# Side-chain edits in a minibinder against an ArsR-type protein

The target was an HTH arsR-type domain-containing protein from Pseudomonadota, and the binder was a helical miniprotein of 94 residues.

Target sequence: MRPSTRKPSPEPAGTSAELMESASEAAAELLKAMANPQRLRVLCLLVEREMSVGEINALVPISQSALSQHLAVLRENNLVATRREAQTVFYSVADGTVHDVIEVLHRNLCGPAQG

Starting binder sequence: MSLFERAEKIMDEVFEILEENGGDSELLDDLRISPPFDGLEYLLYLAKNANITEEEFKEIVKEIIDEFEDLKEKYGDEYKDFIDEIIELLERFL

Predicted complex (target, then binder):
Amino acid sequence: MRPSTRKPSPEPAGTSAELMESASEAAAELLKAMANPQRLRVLCLLVEREMSVGEINALVPISQSALSQHLAVLRENNLVATRREAQTVFYSVADGTVHDVIEVLHRNLCGPAQG
Amino acid sequence: MSLFERAEKIMDEVFEILEENGGDSELLDDLRISPPFDGLEYLLYLAKNANITEEEFKEIVKEIIDEFEDLKEKYGDEYKDFIDEIIELLERFL
């Protein structure tokens, strides 16, 4: 009786070119999710501090339904994180790369151009 | 009952209906972050932090009802009953 020789093989690493292509696709999807003036406005608010939906809507004068739609896009693309406290949902910008990109945009584009 | 206390009561009763009808499913998590629930949080925020009138409160409640009606079209028949229960609750505050 032959013993089973099925052992896990190491996962093949992608080539450098394949890793670059995969990273470019992920970056493009991230940027596509940001590419909306209302979503960028929300992200700029959230980079400063955590906010509830009510706080965001008080500062972003669009319909509540439109805001909910934008928040869904941001959540689905991991641009924001949520934290529940009782019956309230608080939003913040996702840590890491997303935060860094939004902070750069906020600092360079949302500050006073003519101080 | 203040407008803030009414908004709190609405929120509490909505969450009771959700817990009675859904448990811990992904659907319930999705509902809690859907447009009508964002509307409920906005109503609560305004009732607590702004000087809205009873007329303004009721107009927002009507908008939330409309959003729950739209939500029924998104989900299948099995969820329409508890959404109708929420709508009936909200109508009591008009």
């Amino acid at each position: 009786m032959r013993p089973s020789t099925r052992k896990p093989s190491p996962e093949p690493a992608g080539t450098s070119a394949e890793l670059m292509e995969s990273a470019s696709e992920a970056a493009a999807e991230l940027l596509k999710a940001m590419a909306n003036p209302q979503r960028l406005r929300v992200l700029c608010l959230l980079v400063e501090r955590e906010m509830s939906v009510g706080e965001i809507n008080a500062l972003v004068p669009i319909s509540q339904s439109a805001l909910s739609q934008h928040l869904a896009v941001l959540r689905e693309n991991n641009l924001v994180a949520t934290r529940r406290e009782a019956q309230t949902v608080f939003y913040s910008v996702a840590d890491g790369t997303v935060h860094d990109v939004i902070e750069v945009l906020h600092r360079n584009l949302c500050g006073p151009a003519q101080g | 009952m203040s407008l803030f206390e009414r908004a709190e009561k609405i929120m509490d009763e909505v969450f009771e209906i959700l817990e009675e009808n859904g448990g811990d499913s992904e659907l319930l998590d999705d509902l809690r972050i859907s447009p009508p629930f964002d509307g409920l949080e906005y109503l609560l925020y305004l009732a607590k932090n702004a000087n809205i009138t009873e007329e303004e409160f009721k107009e927002i409640v009507k908008e939330i009802i409309d959003e729950f009606e739209d939500l029924k079209e998104k989900y299948g028949d099995e969820y329409k009953d508890f959404i109708d229960e929420i709508i009936e609750l909200l109508e009591r505050f008009l």

The site spanned two kinds of target surface. Helices presented V53, G54, E55, N57, A58, Q64, S68 and R75, while strands and their connecting loop presented R84, Q87, T88 and V89. Binder helix 1 met target Q87 through M11, D12 and F15. In helix 2, R32 and I33 lay against target R84 and R75, respectively. Helix 3 covered much of the helical surface with P35, D38, Y42 and Y45, and reached the strand with E41.

All structures and binding outcomes described here came from computational prediction, and none was measured. Each design was made from, and compared with, the best sequence up to that point, called the parent sequence.

## Design 1: Y45T

Predicted affinity fell with Y45T, in helix 3. The tyrosine had rested on target G54, E55 and A58, where the small glycine and alanine leave room for a flat ring. Threonine was probably too short to cover this patch, although the edited binder could not be placed reliably enough to check.

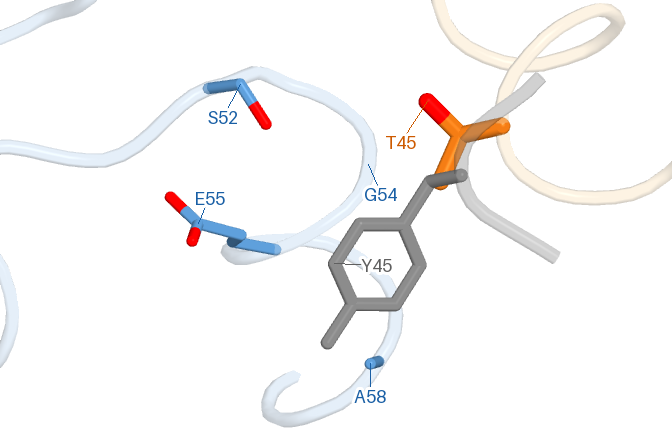
Y45T beside target G54, E55 and A58, with the old side chain in gray, the new one in orange and target residues in blue. These views use one predicted model apiece and draw its polar contacts as dashes; the text follows the consensus of the predictions, so the two can differ.

## Design 2: G39H

The helix 3 edit G39H was predicted to impair binding. Glycine had only grazed target Q64, and the histidine version gave no dependable model of the complex. A bulky ring may have crowded a spot where the two proteins approached closely.

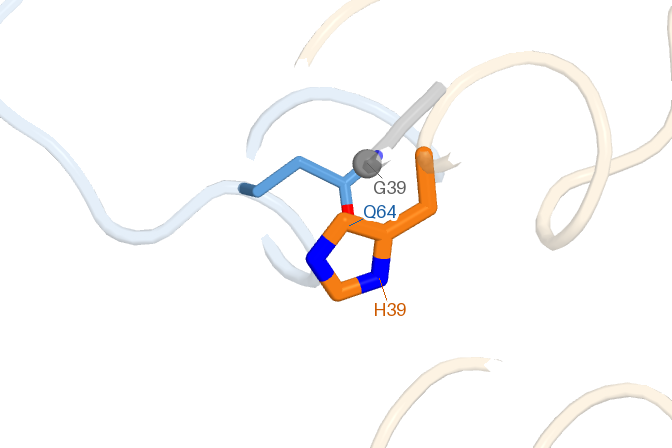
Binder edit G39H near target Q64.

## Design 3: R32E

R32E, in helix 2, made a poorer predicted binder. The arginine had lain against target R84 despite their shared positive charge, so charge alone would have favored glutamate. The new binding arrangement was uncertain, but the result suggested that arginine's contacts were worth more than relief from the repulsion.

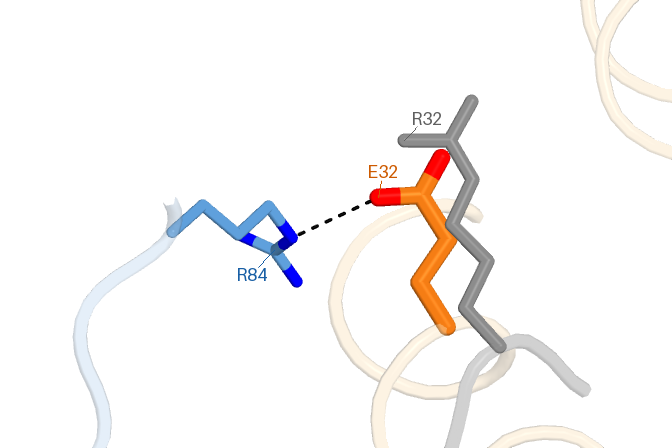
R32E shown with target R84.

## Design 4: P36A

With P36A in helix 3, predicted affinity fell. The proline had made no persistent contact with the target, and the edited complex was too uncertain to interpret, so contacts did not explain the loss. Proline's restricted backbone may have helped to position its neighbors.

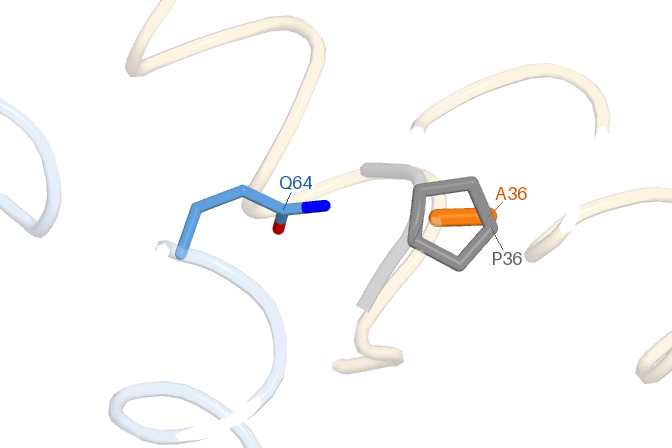
The P36A edit and target Q64.

## Design 5: E41M

E41M, also in helix 3, was predicted to impair binding. The glutamate had leaned on target T88 and hydrogen-bonded to the backbone of V89. Methionine offers similar reach but is a poor hydrogen-bond acceptor. Loss of that bond was a plausible cause, though no trustworthy structure emerged to confirm it.

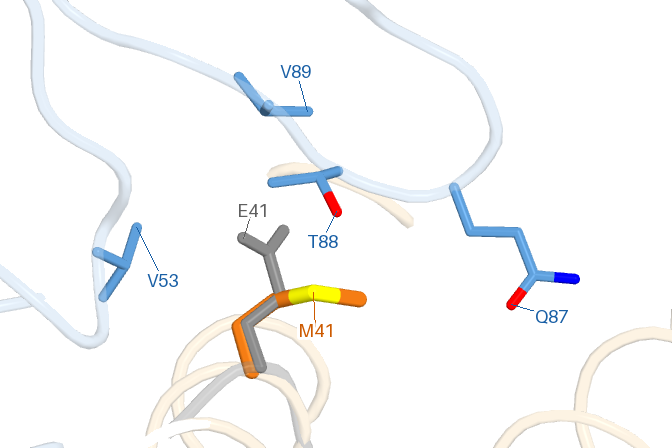
E41M among target V53, Q87, T88 and V89.

## Design 6: F15H/E41I

Editing helices 1 and 3 together with F15H/E41I gave a poorer predicted binder, whose position on the target was unresolved. Histidine put a smaller, more polar ring where phenylalanine had met target Q87, and an isoleucine side chain could not hydrogen-bond to the backbone of target V89. Either edit, or both, could have been responsible.

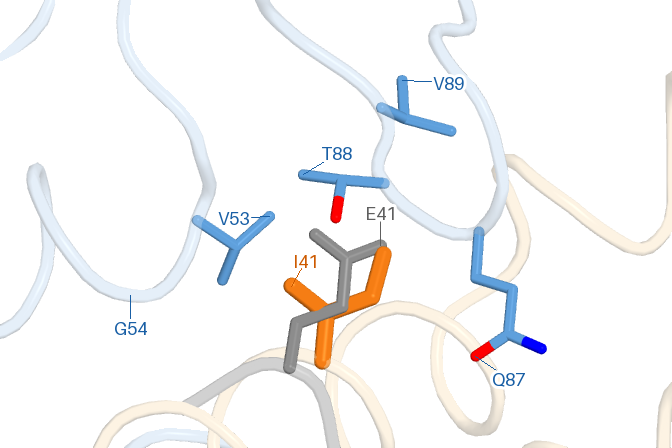
The E41I edit with target V53, G54, Q87, T88 and V89.

## Design 7: D12R

Predicted affinity fell when D12R reversed a charge on helix 1. Aspartate had formed a hydrogen bond with target Q87. Arginine is much longer and donates hydrogen bonds where aspartate accepts them, so it may have been a poor match, although its contacts could not be established.

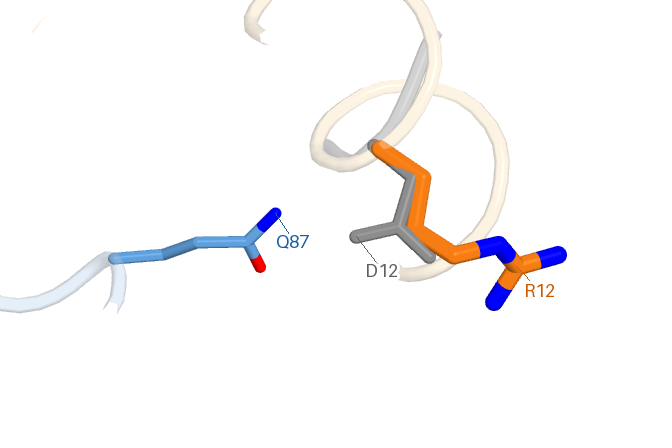
D12R next to target Q87.

## Design 8: P35E

P35E, in helix 3, was predicted to improve binding. Proline had touched target S68 and taken part in a backbone hydrogen bond to Q64. Glutamate kept both interactions and also lay against target S65, forming a hydrogen bond with it. Elsewhere, binder I33 gained contact with target V89.

A carboxylate is a good partner for a serine hydroxyl, so the added polar contact probably helped. P35E was carried into the parent sequence.

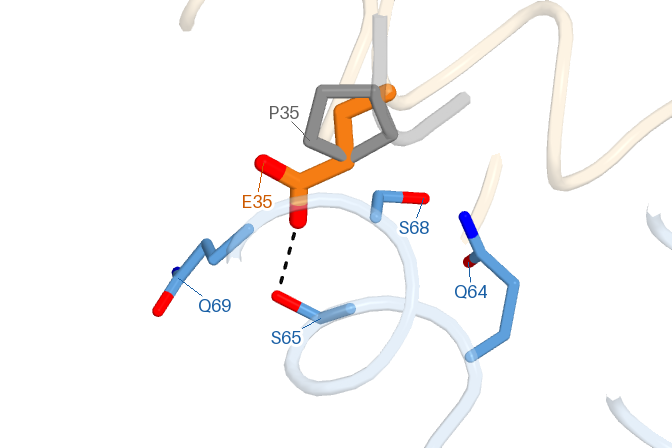
P35E alongside target Q64, S65, S68 and Q69.

## Design 9: I60K

Predicted affinity rose with I60K, in helix 4. Neither isoleucine nor lysine contacted the target consistently, leaving the gain without a direct explanation. Binder Y42 picked up contact with target G54, as also seen in the starting design, which may have reflected a small shift in fit. The parent sequence now carried P35E/I60K.

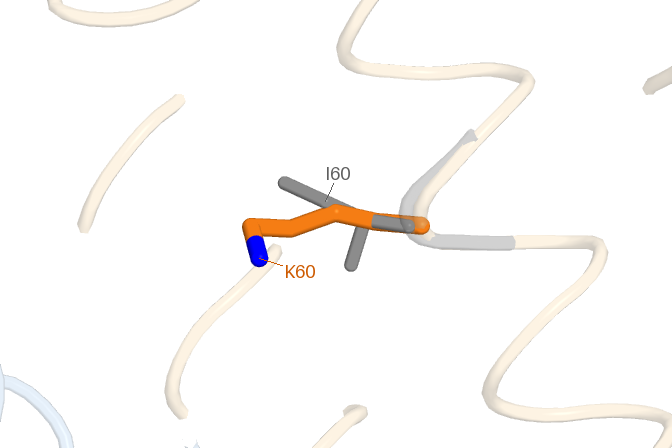
I60K, with no target residue close enough to be drawn.

## Design 10: E41D

Shortening a helix 3 side chain through E41D produced a poorer predicted binder. Glutamate's contact with target T88 and its bond to the V89 backbone disappeared. Aspartate instead touched target V53 and hydrogen-bonded to the backbone of V53 and G54. Since the charge was unchanged, reaching the strand appeared to matter more than making these alternative bonds.

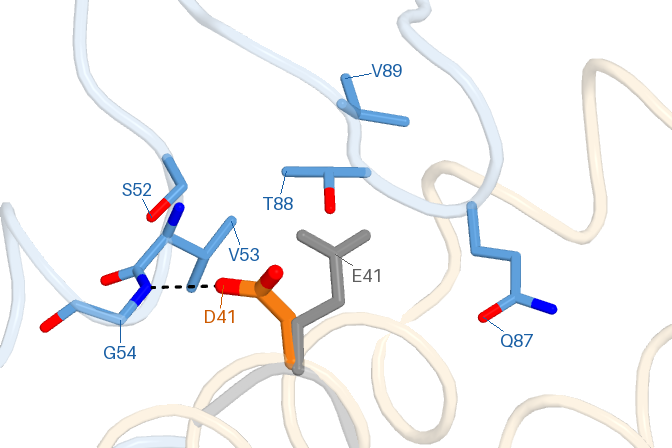
E41D with target V53, G54, T88 and V89.

## Design 11: D12T

The helix 1 edit D12T was predicted to impair binding. Threonine merely brushed target Q87, where aspartate had made a hydrogen bond. A new backbone hydrogen bond between binder I33 and target R75 evidently did not compensate. Together with D12R, this suggested that Q87 was better served by a short, charged acceptor.

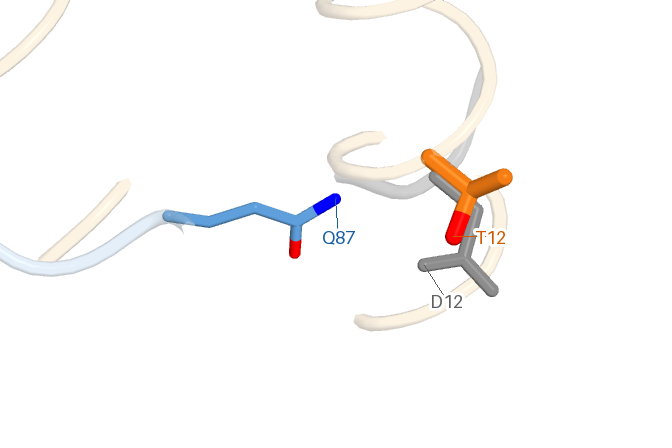
Binder edit D12T near target Q87.

## Design 12: E35P/F37Y

Predicted affinity fell sharply with E35P/F37Y, both in helix 3. Restoring proline removed the interactions with target S65 while preserving those with Q64 and S68. Binder F37 had had no regular target partner, whereas tyrosine lay against target Q87 and hydrogen-bonded to its backbone. Binder F15 also gained contact with target A86. This design alone could not apportion the loss between the edits.

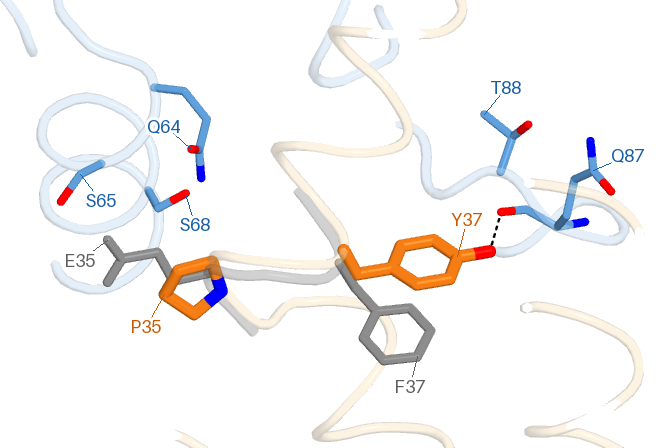
E35P/F37Y with target Q64, S65, S68, Q87 and T88.

## Design 13: E35P

On its own, E35P gave a poorer predicted binder, though the drop was smaller than for the pair. Helix 3 again lost its hydrogen bond and packing with target S65, while the Q64 and S68 contacts remained. The reversal supported the inference that glutamate helped by engaging S65.

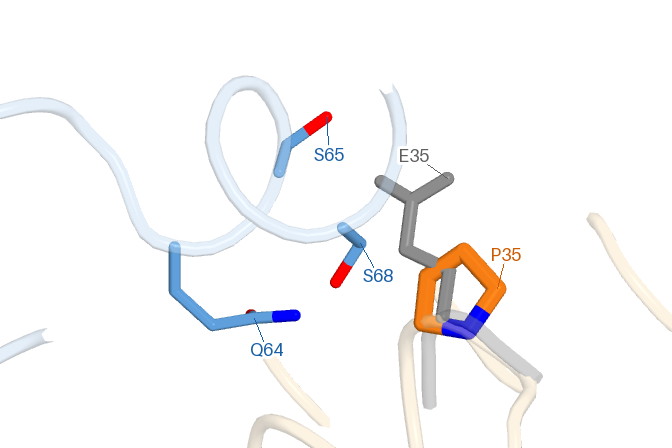
E35P beside target Q64, S65 and S68.

## Design 14: F37Y

F37Y alone was predicted to impair binding. The helix 3 tyrosine again bonded to the backbone of target Q87, and binder F15 again met target A86, so the contacts offered no obvious reason. Burying a hydroxyl may have cost more than its bond returned. Each edit in design 12 was therefore unfavorable separately, consistent with their larger joint effect.

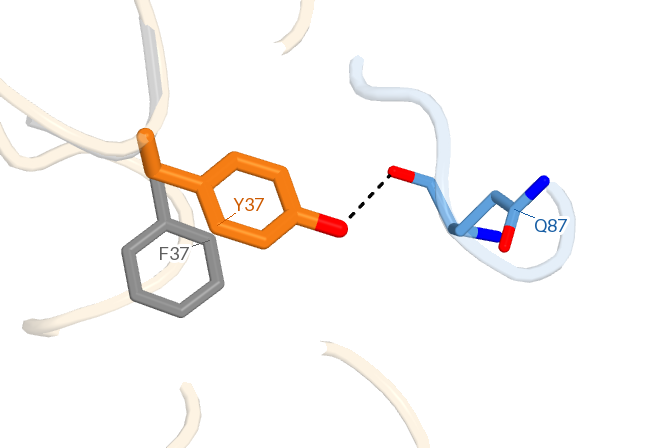
F37Y shown with target Q87.

## Design 15: F15E

F15E, in helix 1, made a far poorer predicted binder. The phenylalanine ring had pressed against target Q87, which glutamate scarcely reached. Binder D29 also lost a salt bridge with target R84, and binder R32 lost a hydrogen bond to the backbone of target A86, both present in the parent sequence. The ring may thus have helped seat helices 1 and 2 around the target loop.

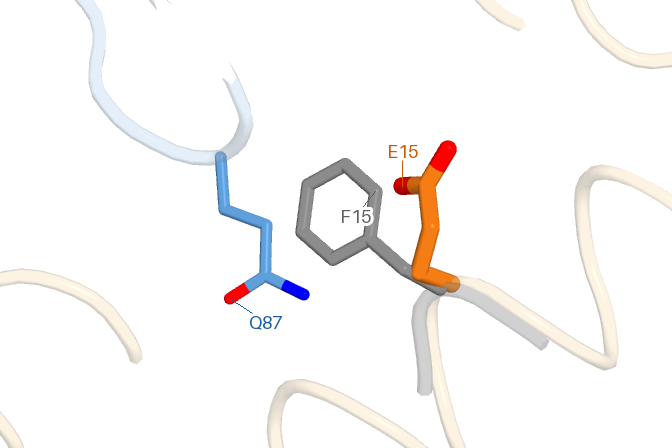
The F15E edit and target Q87.

## Design 16: D38E/Y42H

Predicted affinity rose with the helix 3 pair D38E/Y42H. Like aspartate, E38 touched target V53 and hydrogen-bonded to S68, but the longer side chain traded packing against S68 for packing and a hydrogen bond with target Y91. H42 kept tyrosine's contacts with target N57 and Q64, gave up G54, and added a hydrogen bond to N57. Binder K60 now bonded to target Q64, while binder E35 lost its backbone bond to that residue.

Extra reach at position 38 and a compact polar ring at position 42 could both have helped, but neither was tested alone. Both edits joined the parent sequence.

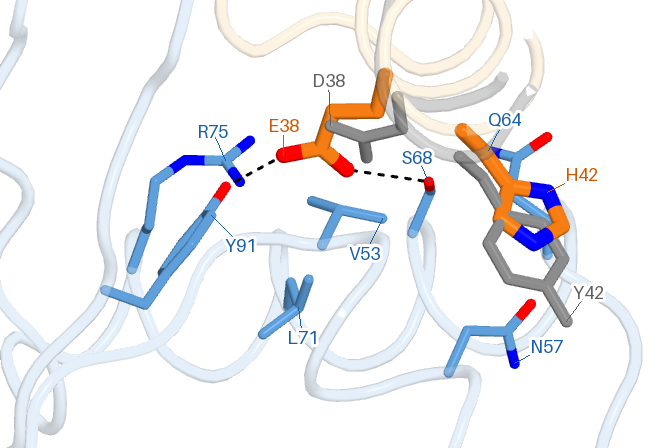
D38E/Y42H among target V53, N57, Q64, S68 and Y91.

## Design 17: R32L/K60V

R32L/K60V, in helices 2 and 4, was predicted to impair binding severely. Leucine stayed against target R84 and removed the like-charge pairing, but lacked arginine's hydrogen bond to the backbone of target A86. Valine lost lysine's bond to target Q64, although binder E35 recovered its backbone bond there. Replacing long hydrogen-bond donors with shorter hydrocarbons was a likely cause, with each edit's share unknown.

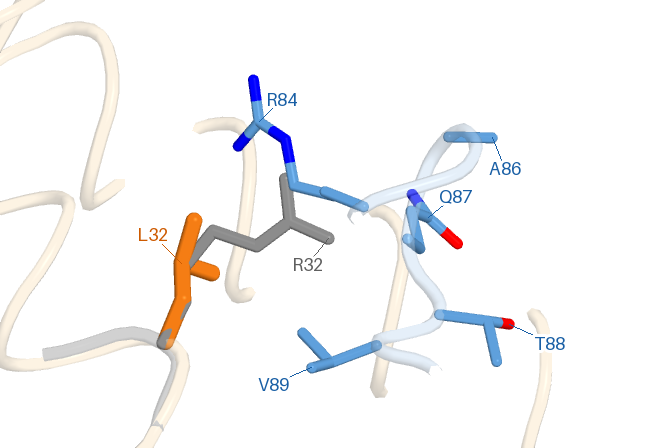
The R32L edit near target R84, A86, Q87, T88 and V89.

## Design 18: E41Q/H42L

A poorer predicted binder resulted from E41Q/H42L, in helix 3. Glutamine still touched target T88, but bonded to the backbone of Q87 in place of V89. Leucine remained against target N57 and Q64 without histidine's hydrogen bond to N57. Target Q64 also exchanged its bond with binder K60 for the backbone bond with E35. Because the packing partners were preserved, the altered hydrogen bonds seemed the likelier explanation, though neither edit was isolated.

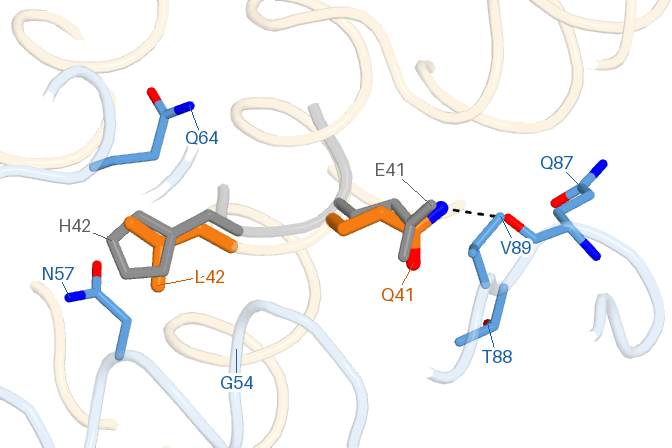
E41Q/H42L with target N57, Q64, Q87, T88 and V89.

## Design 19: E67Q

Predicted affinity was essentially unchanged by E67Q, in helix 4. Glutamate had made only glancing contact with target S65. Glutamine formed a hydrogen bond to target Q64, and binder E35 regained its backbone bond to the same residue. These bonds may simply have replaced comparable ones to water, and the edit was not kept.

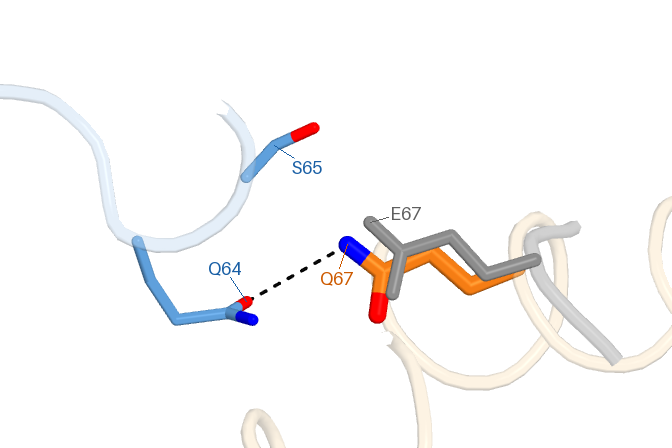
E67Q beside target Q64 and S65.

## The final design

Design 16 was the best overall. It carried P35E/D38E/Y42H/I60K, had a confidently modelled interface, and was a far better predicted binder than the starting design.

Final binder sequence: MSLFERAEKIMDEVFEILEENGGDSELLDDLRISEPFEGLEHLLYLAKNANITEEEFKEKVKEIIDEFEDLKEKYGDEYKDFIDEIIELLERFL

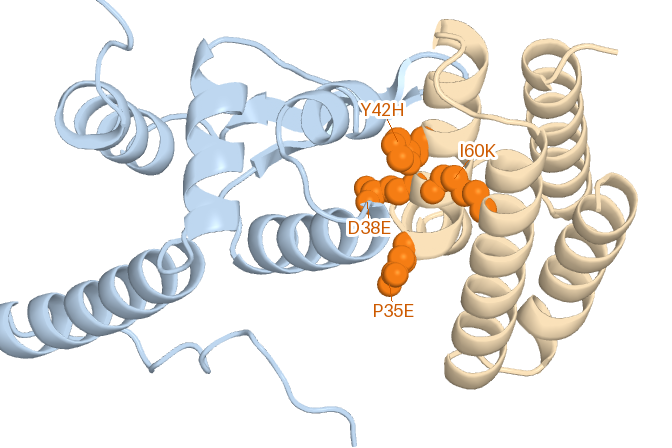
The whole final complex, with the target in pale blue, the binder in pale orange and the side chains of P35E/D38E/Y42H/I60K as orange spheres.

## What the target wanted from a binder

Along binder helix 3, the predictions favored polar side chains of suitable reach: glutamate at 35 for target S65, and glutamate at 41 for the backbone of target V89. Glutamate at 38 and histidine at 42 were favored as a pair, the first bonding to target S68 and Y91 and the second to N57. Tyrosine at 45 supplied a broad ring over target G54, E55 and A58.

Around the target loop, the preferred arrangement set binder D12 and the aromatic F15 against Q87, with R32 bonding to the A86 backbone. Binder M11, D29 and I33 also contacted the target but were never varied. On helix 4, lysine was favored over isoleucine at 60, even before it reached target Q64.

The predictions argued against shortening E41 or removing its carboxylate, giving up the rings of F15 or Y45, and reversing the charge of D12 or R32. They also favored leaving binder P36, F37 and G39 alone, despite their sparse target contacts. An extra hydrogen bond did not by itself ensure higher predicted affinity, and the designs that fared best extended the polar contacts to the target's helices while keeping the existing hold on its strand and loop.